Reshaping a helical minibinder against polyhydroxyalkanoic acid synthase

The surface this binder covered was a largely hydrophobic patch, where the start of a helix lay beside a strand and a few loops. It belonged to a polyhydroxyalkanoic acid synthase from Planctomycetota, of which the sequence here may be a single domain.

The target: MPAFKTEVPHSLGKDAATQRLKDFLDRIAEHYKDQISHLEGDWDENVLTFSLTTYGFTITGKLTVEEDAARVEGQLPLAAVAFRGRIEQSIADELRQELERPA

The starting design, a minibinder of 91 residues: NLSRRELKREKKILKKKFYANKAEMEKLIDRIKDPRLRDIQKEILDVHENTFEKYAGKFDEDPEYSVDSMRSVVQELEAVMDYVREVIKNQ

The predicted pose of the binder on its target:
Amino acid sequence: MPAFKTEVPHSLGKDAATQRLKDFLDRIAEHYKDQISHLEGDWDENVLTFSLTTYGFTITGKLTVEEDAARVEGQLPLAAVAFRGRIEQSIADELRQELERPA
Amino acid sequence: NLSRRELKREKKILKKKFYANKAEMEKLIDRIKDPRLRDIQKEILDVHENTFEKYAGKFDEDPEYSVDSMRSVVQELEAVMDYVREVIKNQ
Repeated sequence: MPAFKTEVPHSLGKDAATQRLKDFLDRIAEHYKDQISHLEGDWDENVLTFSLTTYGFTITGKLTVEEDAARVEGQLPLAAVAFRGRIEQSIADELRQELERPA
Repeated sequence: NLSRRELKREKKILKKKFYANKAEMEKLIDRIKDPRLRDIQKEILDVHENTFEKYAGKFDEDPEYSVDSMRSVVQELEAVMDYVREVIKNQ
């Protein structure tokens, strides 16, 4: 399966960044429920394993929160490769918005 | 391991199935009431067809990879069709 990945820097430290991102999927599920037909995730410390279905495409991956960056890597359906850049940018934009939000 | 002759037969079966699915997806898209979602799904179908034909075109150089990829794209379109059926059911 084709891969995708992106990375968003932050200066919060691992614990604060992880805590800030714990509510992230709940907010996404609420705001984008018309476009997302399935969203699930399981946090294990600083690692979120997730599955997202949008418009019938299932995207899976991991978000790993480190001291100075949040890193996402995952897998796309073959036909979704046409949208890889948009998918990577959308994930990065959402992560950046959360990590740069005033406390 | 399938022979080249067996893989060529698989390719024909997958082409028939993909284009049967495309025809059904076109009918499903016509039943979507939301015009924005209908346009999005038309683009998604076009992308599946382009992807399917891209991998079908690799048969001469790598028939196993070609057939495996074609099968995956058929299955991916079937998942999109299931999503669209849910949209129609709930609209």

On the target, Leu78, Ala79, Ala82, Phe83 and Arg86 formed the helical side of the patch, with Phe57 on the strand and Asp34, Gln35, Tyr55, Gly56 and Pro77 in loops. The binder met them with its second and third helices. All structures and outcomes here were computed, by comparing how modelled interfaces scored, and none was measured. Each variant changed one binder residue in the working design, meaning the best one up to that point.

Glu76Val, in the third helix, scored far below the starting design. The glutamate had rested against the target's Pro77 and Leu78 and hydrogen-bonded to the backbone of Leu78 and Ala79. Backbone NH groups at the start of a helix lack their usual partners, and a carboxylate suits them well. Valine cannot supply that, which may explain why the variant could not be placed reliably on the target.

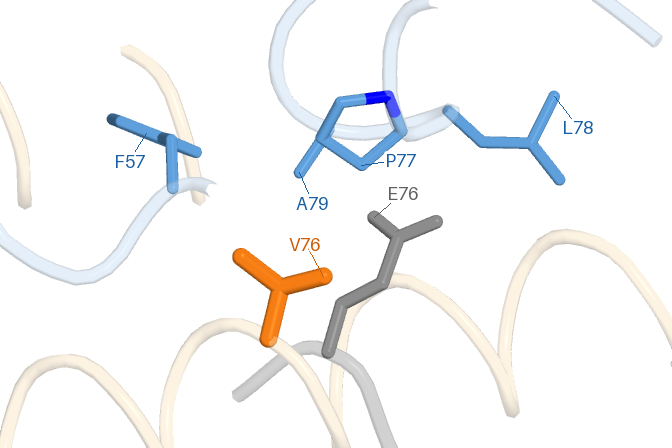
Glu76Val near the target's Phe57, Pro77, Leu78 and Ala79, with the old side chain gray, the new one orange and target residues blue. In every panel, a dashed line is a polar contact in that particular model; the text follows the consensus of the predictions, so the two can differ.

Gln41Met, in the second helix, made the modelled interaction stronger. Glutamine had only grazed the target's Tyr55, whereas methionine packed against it, and the binder's Ile44 also gained contact with the target's Phe83. A flexible, nonpolar side chain probably made a better neighbour for the aromatic ring than an amide did. This variant became the working design.

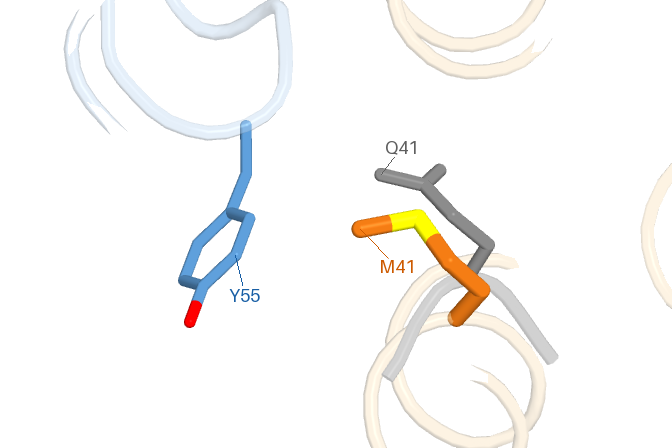
Gln41Met beside the target's Tyr55.

Arg5Ala scored about level with the working design. Neither residue at this position in the first helix kept steady contact with the target, so the arginine stayed.

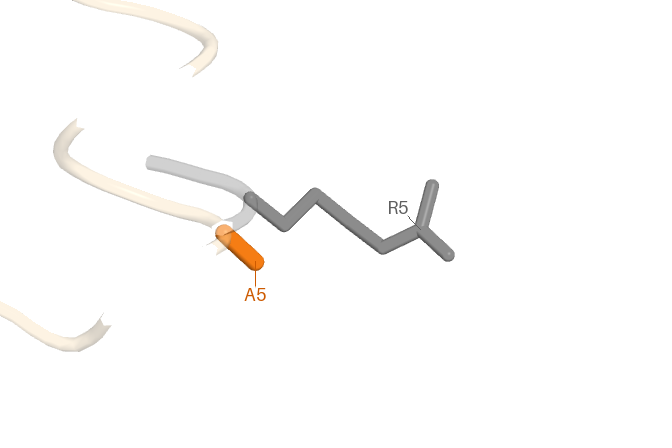
Arg5Ala, with no target residue near enough to draw.

With Val47Ala, the design scored above its parent. In the second helix, valine had touched the target's Ala79, Ala82 and Phe83, while alanine touched only Phe83. Elsewhere, the binder's Tyr83 gained a hydrogen bond to the backbone of the target's Asp34. The smaller side chain may have let the binder settle more comfortably against the target helix. Ala47 joined Met41 in the working design.

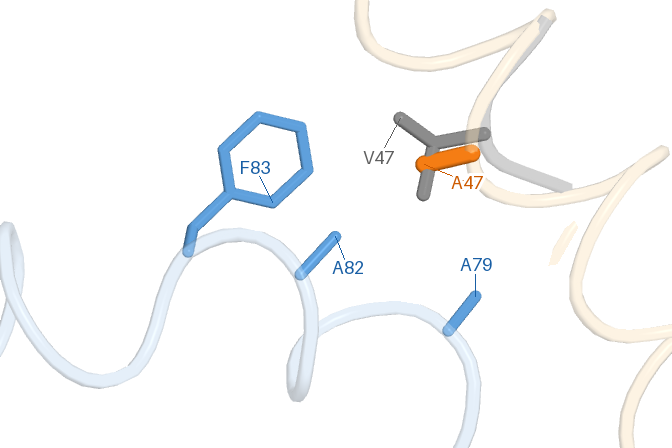
Val47Ala facing the target's Ala79, Ala82 and Phe83.

His48Val left the modelled interaction essentially unchanged. Histidine had packed against the target's Phe57 and Ala79. Valine kept only Ala79, but the binder's Val80 picked up Phe57, perhaps making up the difference. His48 was retained.

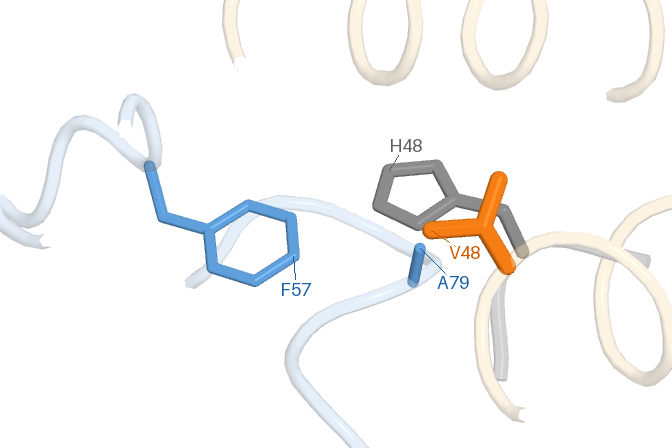
His48Val with the target's Phe57 and Ala79.

Glu76Trp weakened the modelled interaction sharply, and no dependable pose emerged. Tryptophan offers plenty of surface for packing, but it cannot accept the hydrogen bonds that glutamate took from the backbone of the target's Leu78 and Ala79.

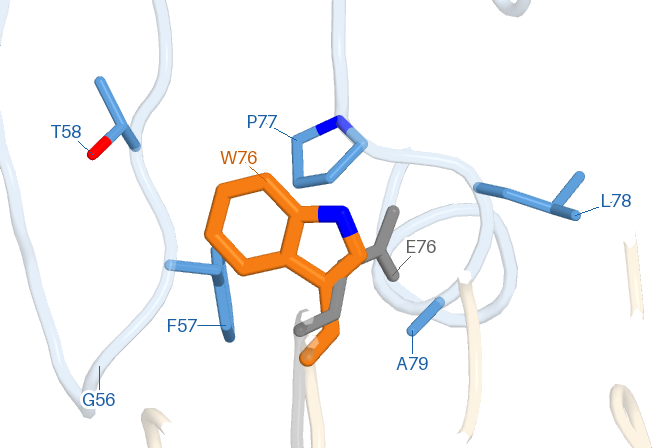
Glu76Trp among the target's Gly56, Phe57, Thr58, Pro77, Leu78 and Ala79.

Met41Lys scored far below the working design. Lysine still lay against the target's Tyr55 and even hydrogen-bonded to its backbone. However, the binder's Ile44 lost contact with that tyrosine, and the binder's Tyr83 lost its bond to the target's Asp34. A charged tip seeking a partner may have shifted the surrounding interface, costing more than the new bond was worth.

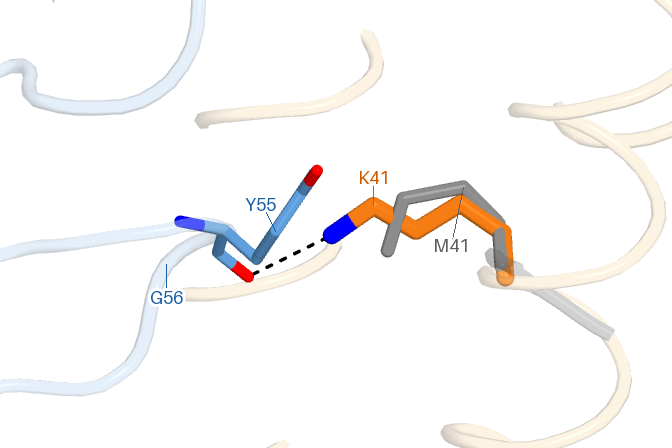
Met41Lys next to the target's Tyr55 and Gly56.

Glu76Phe also fell far below the working design, leaving the binder's placement uncertain. The nonpolar ring might have suited the target's Pro77 and Leu78, but it had nothing to offer the backbone groups that glutamate had bonded.

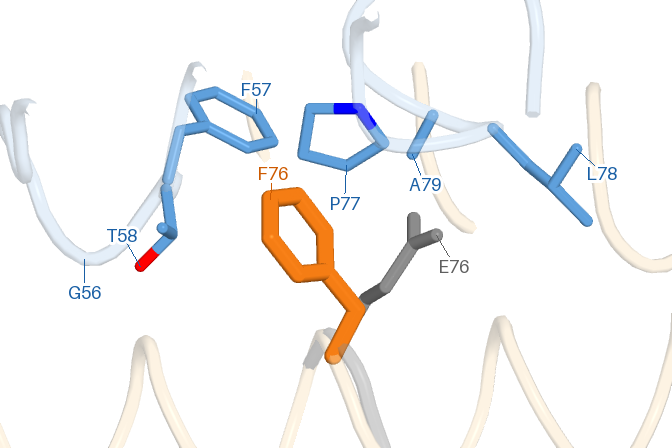
Glu76Phe laid onto the earlier design's pose, with the target's Gly56, Phe57, Thr58, Pro77, Leu78 and Ala79.

Under Glu76Arg, the modelled interaction became much weaker, again without a trustworthy pose. Arginine is long and polar like glutamate, but it donates hydrogen bonds and carries a positive charge. Both traits are a poor match for the start of the target helix at Leu78 and Ala79, so polarity alone did not appear to be enough.

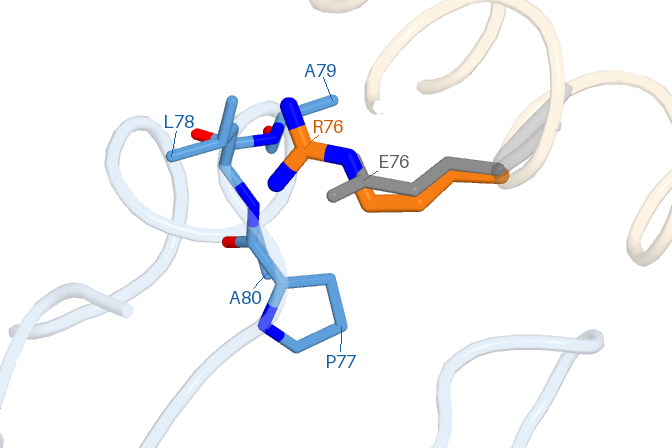
Glu76Arg overlaid on the earlier design's pose, near the target's Pro77, Leu78, Ala79 and Ala80.

Ala47Leu scored far below the working design. Leucine reached the target's Ala79 as well as Phe83, but the binder's Glu43 and Ile44 both lost their packing on Phe83, and the salt bridge from Glu43 to the target's Arg86 disappeared. The extra bulk probably propped the helices apart. That reading also fitted alanine's earlier advantage over valine.

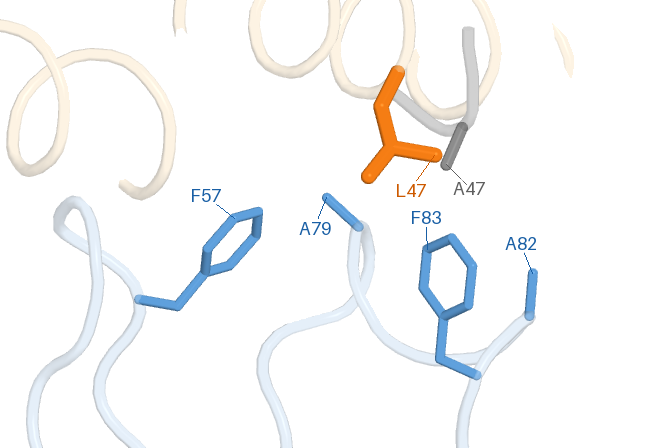
Ala47Leu facing the target's Phe57, Ala79, Ala82 and Phe83.

Leu2Met made no appreciable difference to the score. The position sat in a loop at the binder's N-terminus, where neither side chain engaged the target consistently, and the substitution was not carried forward.

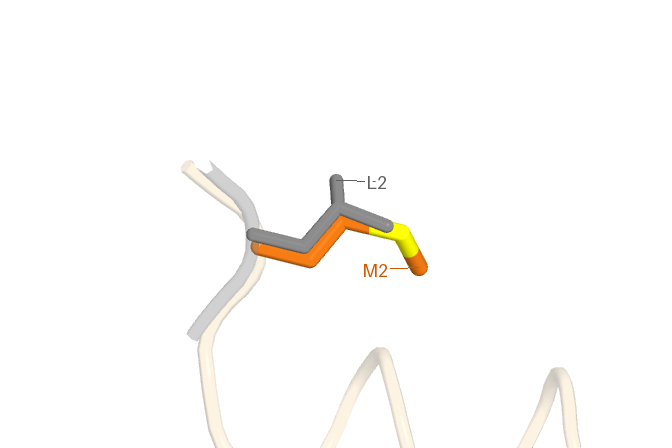
Leu2Met, with no target residue close enough to show.

Tyr83Gln, in the third helix, made the modelled interaction weaker. The binder's tyrosine had packed on the target's Tyr55 and hydrogen-bonded to the backbone of Asp34. Glutamine instead bonded to the target's Ser37 and touched Gly56. It thus kept a polar link to the target, but apparently not one that made up for the ring packing and the original bond.

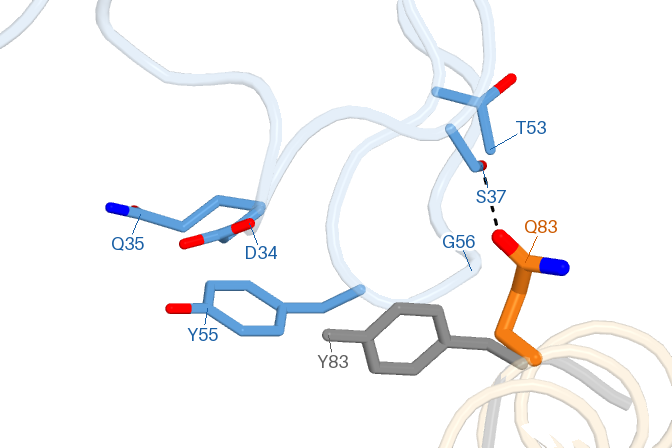
Tyr83Gln amid the target's Asp34, Gln35, Ser37, Thr53, Tyr55 and Gly56.

Glu76Met scored far below the working design and gave no reliable pose. Methionine is unbranched and close to glutamate in size, so poor shape was an unlikely sole cause. Like the other replacements at this position, it lacked a carboxylate to bond with the backbone of the target's Leu78 and Ala79.

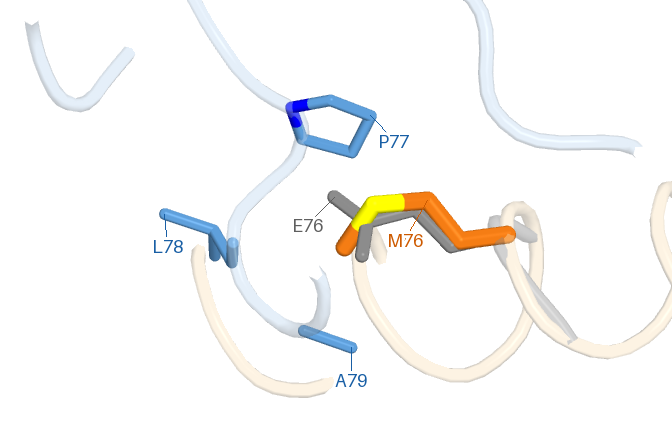
Glu76Met placed on the earlier design's pose, beside the target's Pro77, Leu78 and Ala79.

The binder substitution Tyr55Val scored on a par with the working design. This tyrosine in the second helix had packed against the target's Leu78, and valine made no lasting contact. The binder's Thr51, Val73 and Glu76 also covered Leu78 in the working design, which may have made the ring dispensable. The tyrosine stayed.

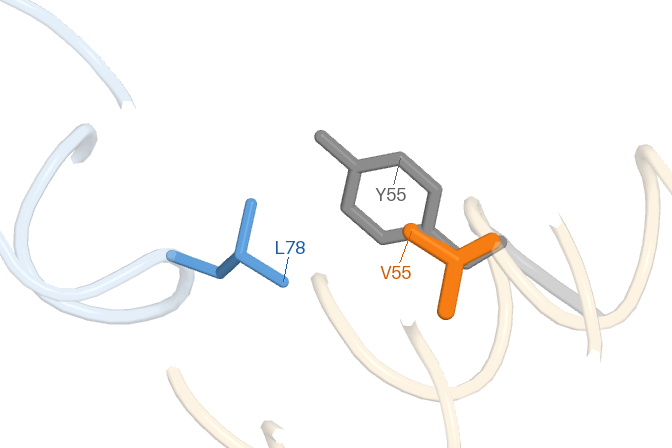
The binder's Tyr55Val near the target's Leu78.

After Leu37Ile, the modelled interaction was much the same. Leucine, in the second helix, had touched the target's Tyr55, while its isomer did not do so steadily. That contact seemed to contribute little, and the working design kept Leu37.

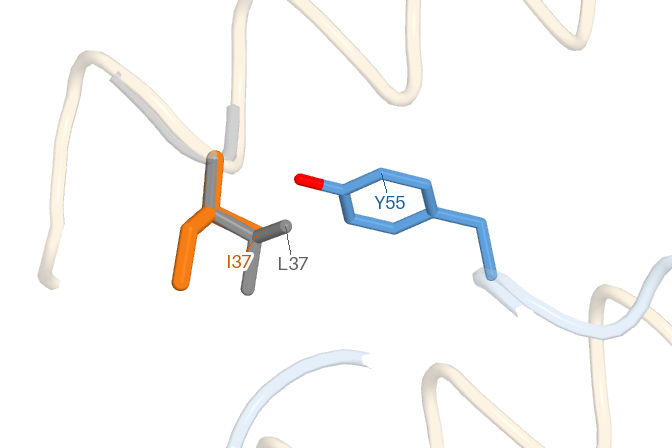
Leu37Ile beside the target's Tyr55.

Arg5Ser scored neither clearly above nor below the working design. Like arginine and alanine at this position, serine had no steady contact with the target, and it was not adopted.

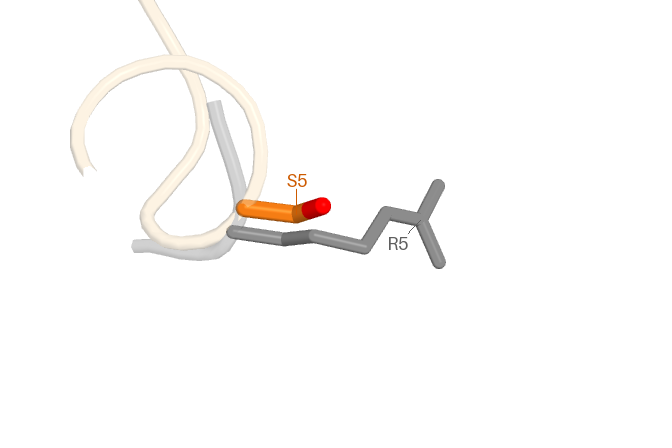
Arg5Ser, with no target residue within drawing distance.

Tyr83Phe made the modelled interaction much weaker, and the binder could no longer be positioned with confidence. Phenylalanine kept the ring that had packed on the target's Tyr55 but lacked the hydroxyl, the likely partner of the target's Asp34 backbone. Since glutamine had cost less, a hydrogen-bonding group seemed important here. Still, the starting design had docked without the Asp34 bond, so the contacts did not fully explain the size of the drop.

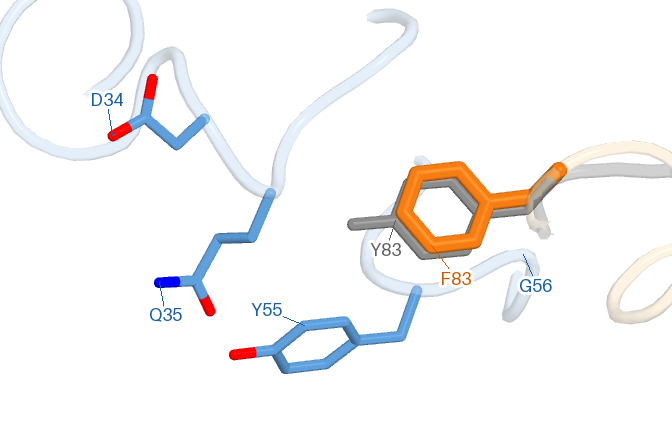
Tyr83Phe laid onto the earlier design's pose, with the target's Asp34, Gln35, Tyr55 and Gly56.

The best design overall carried Gln41Met and Val47Ala. It scored far above the starting design, and its interface was predicted with confidence.

The final sequence: NLSRRELKREKKILKKKFYANKAEMEKLIDRIKDPRLRDIMKEILDAHENTFEKYAGKFDEDPEYSVDSMRSVVQELEAVMDYVREVIKNQ

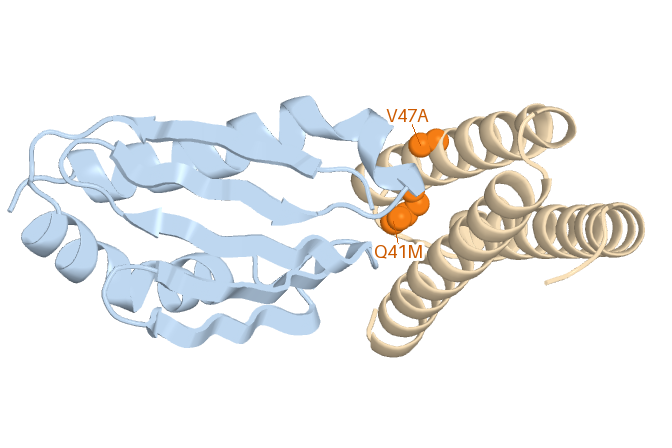
The whole final complex, with the target pale blue, the binder pale orange and the side chains changed from the start as orange spheres.

For this target, the predictions favored a few specific polar contacts set within close hydrophobic packing. The clearest preference was for glutamate at binder position 76, bonding to the backbone of the target's Leu78 and Ala79, where every nonpolar, aromatic or positive replacement tried scored far lower. At binder position 83 they favored tyrosine, with a ring for the target's Tyr55 and a hydroxyl for the backbone of Asp34, over a residue offering only a ring or only a polar tip.

At binder position 41, the predictions favored nonpolar methionine against the target's Tyr55 and penalized lysine. At position 47 they favored a small side chain and penalized bulk, probably because the binder's Glu43 and Ile44 needed to stay close to the target's Phe83, with Glu43 in reach of Arg86. Binder positions 37, 48 and 55 tolerated the substitutions tried, as did positions 2 and 5 away from the interface. An added contact did not ensure a stronger modelled interaction, and the predictions went against side chains that gained one at their neighbours' expense.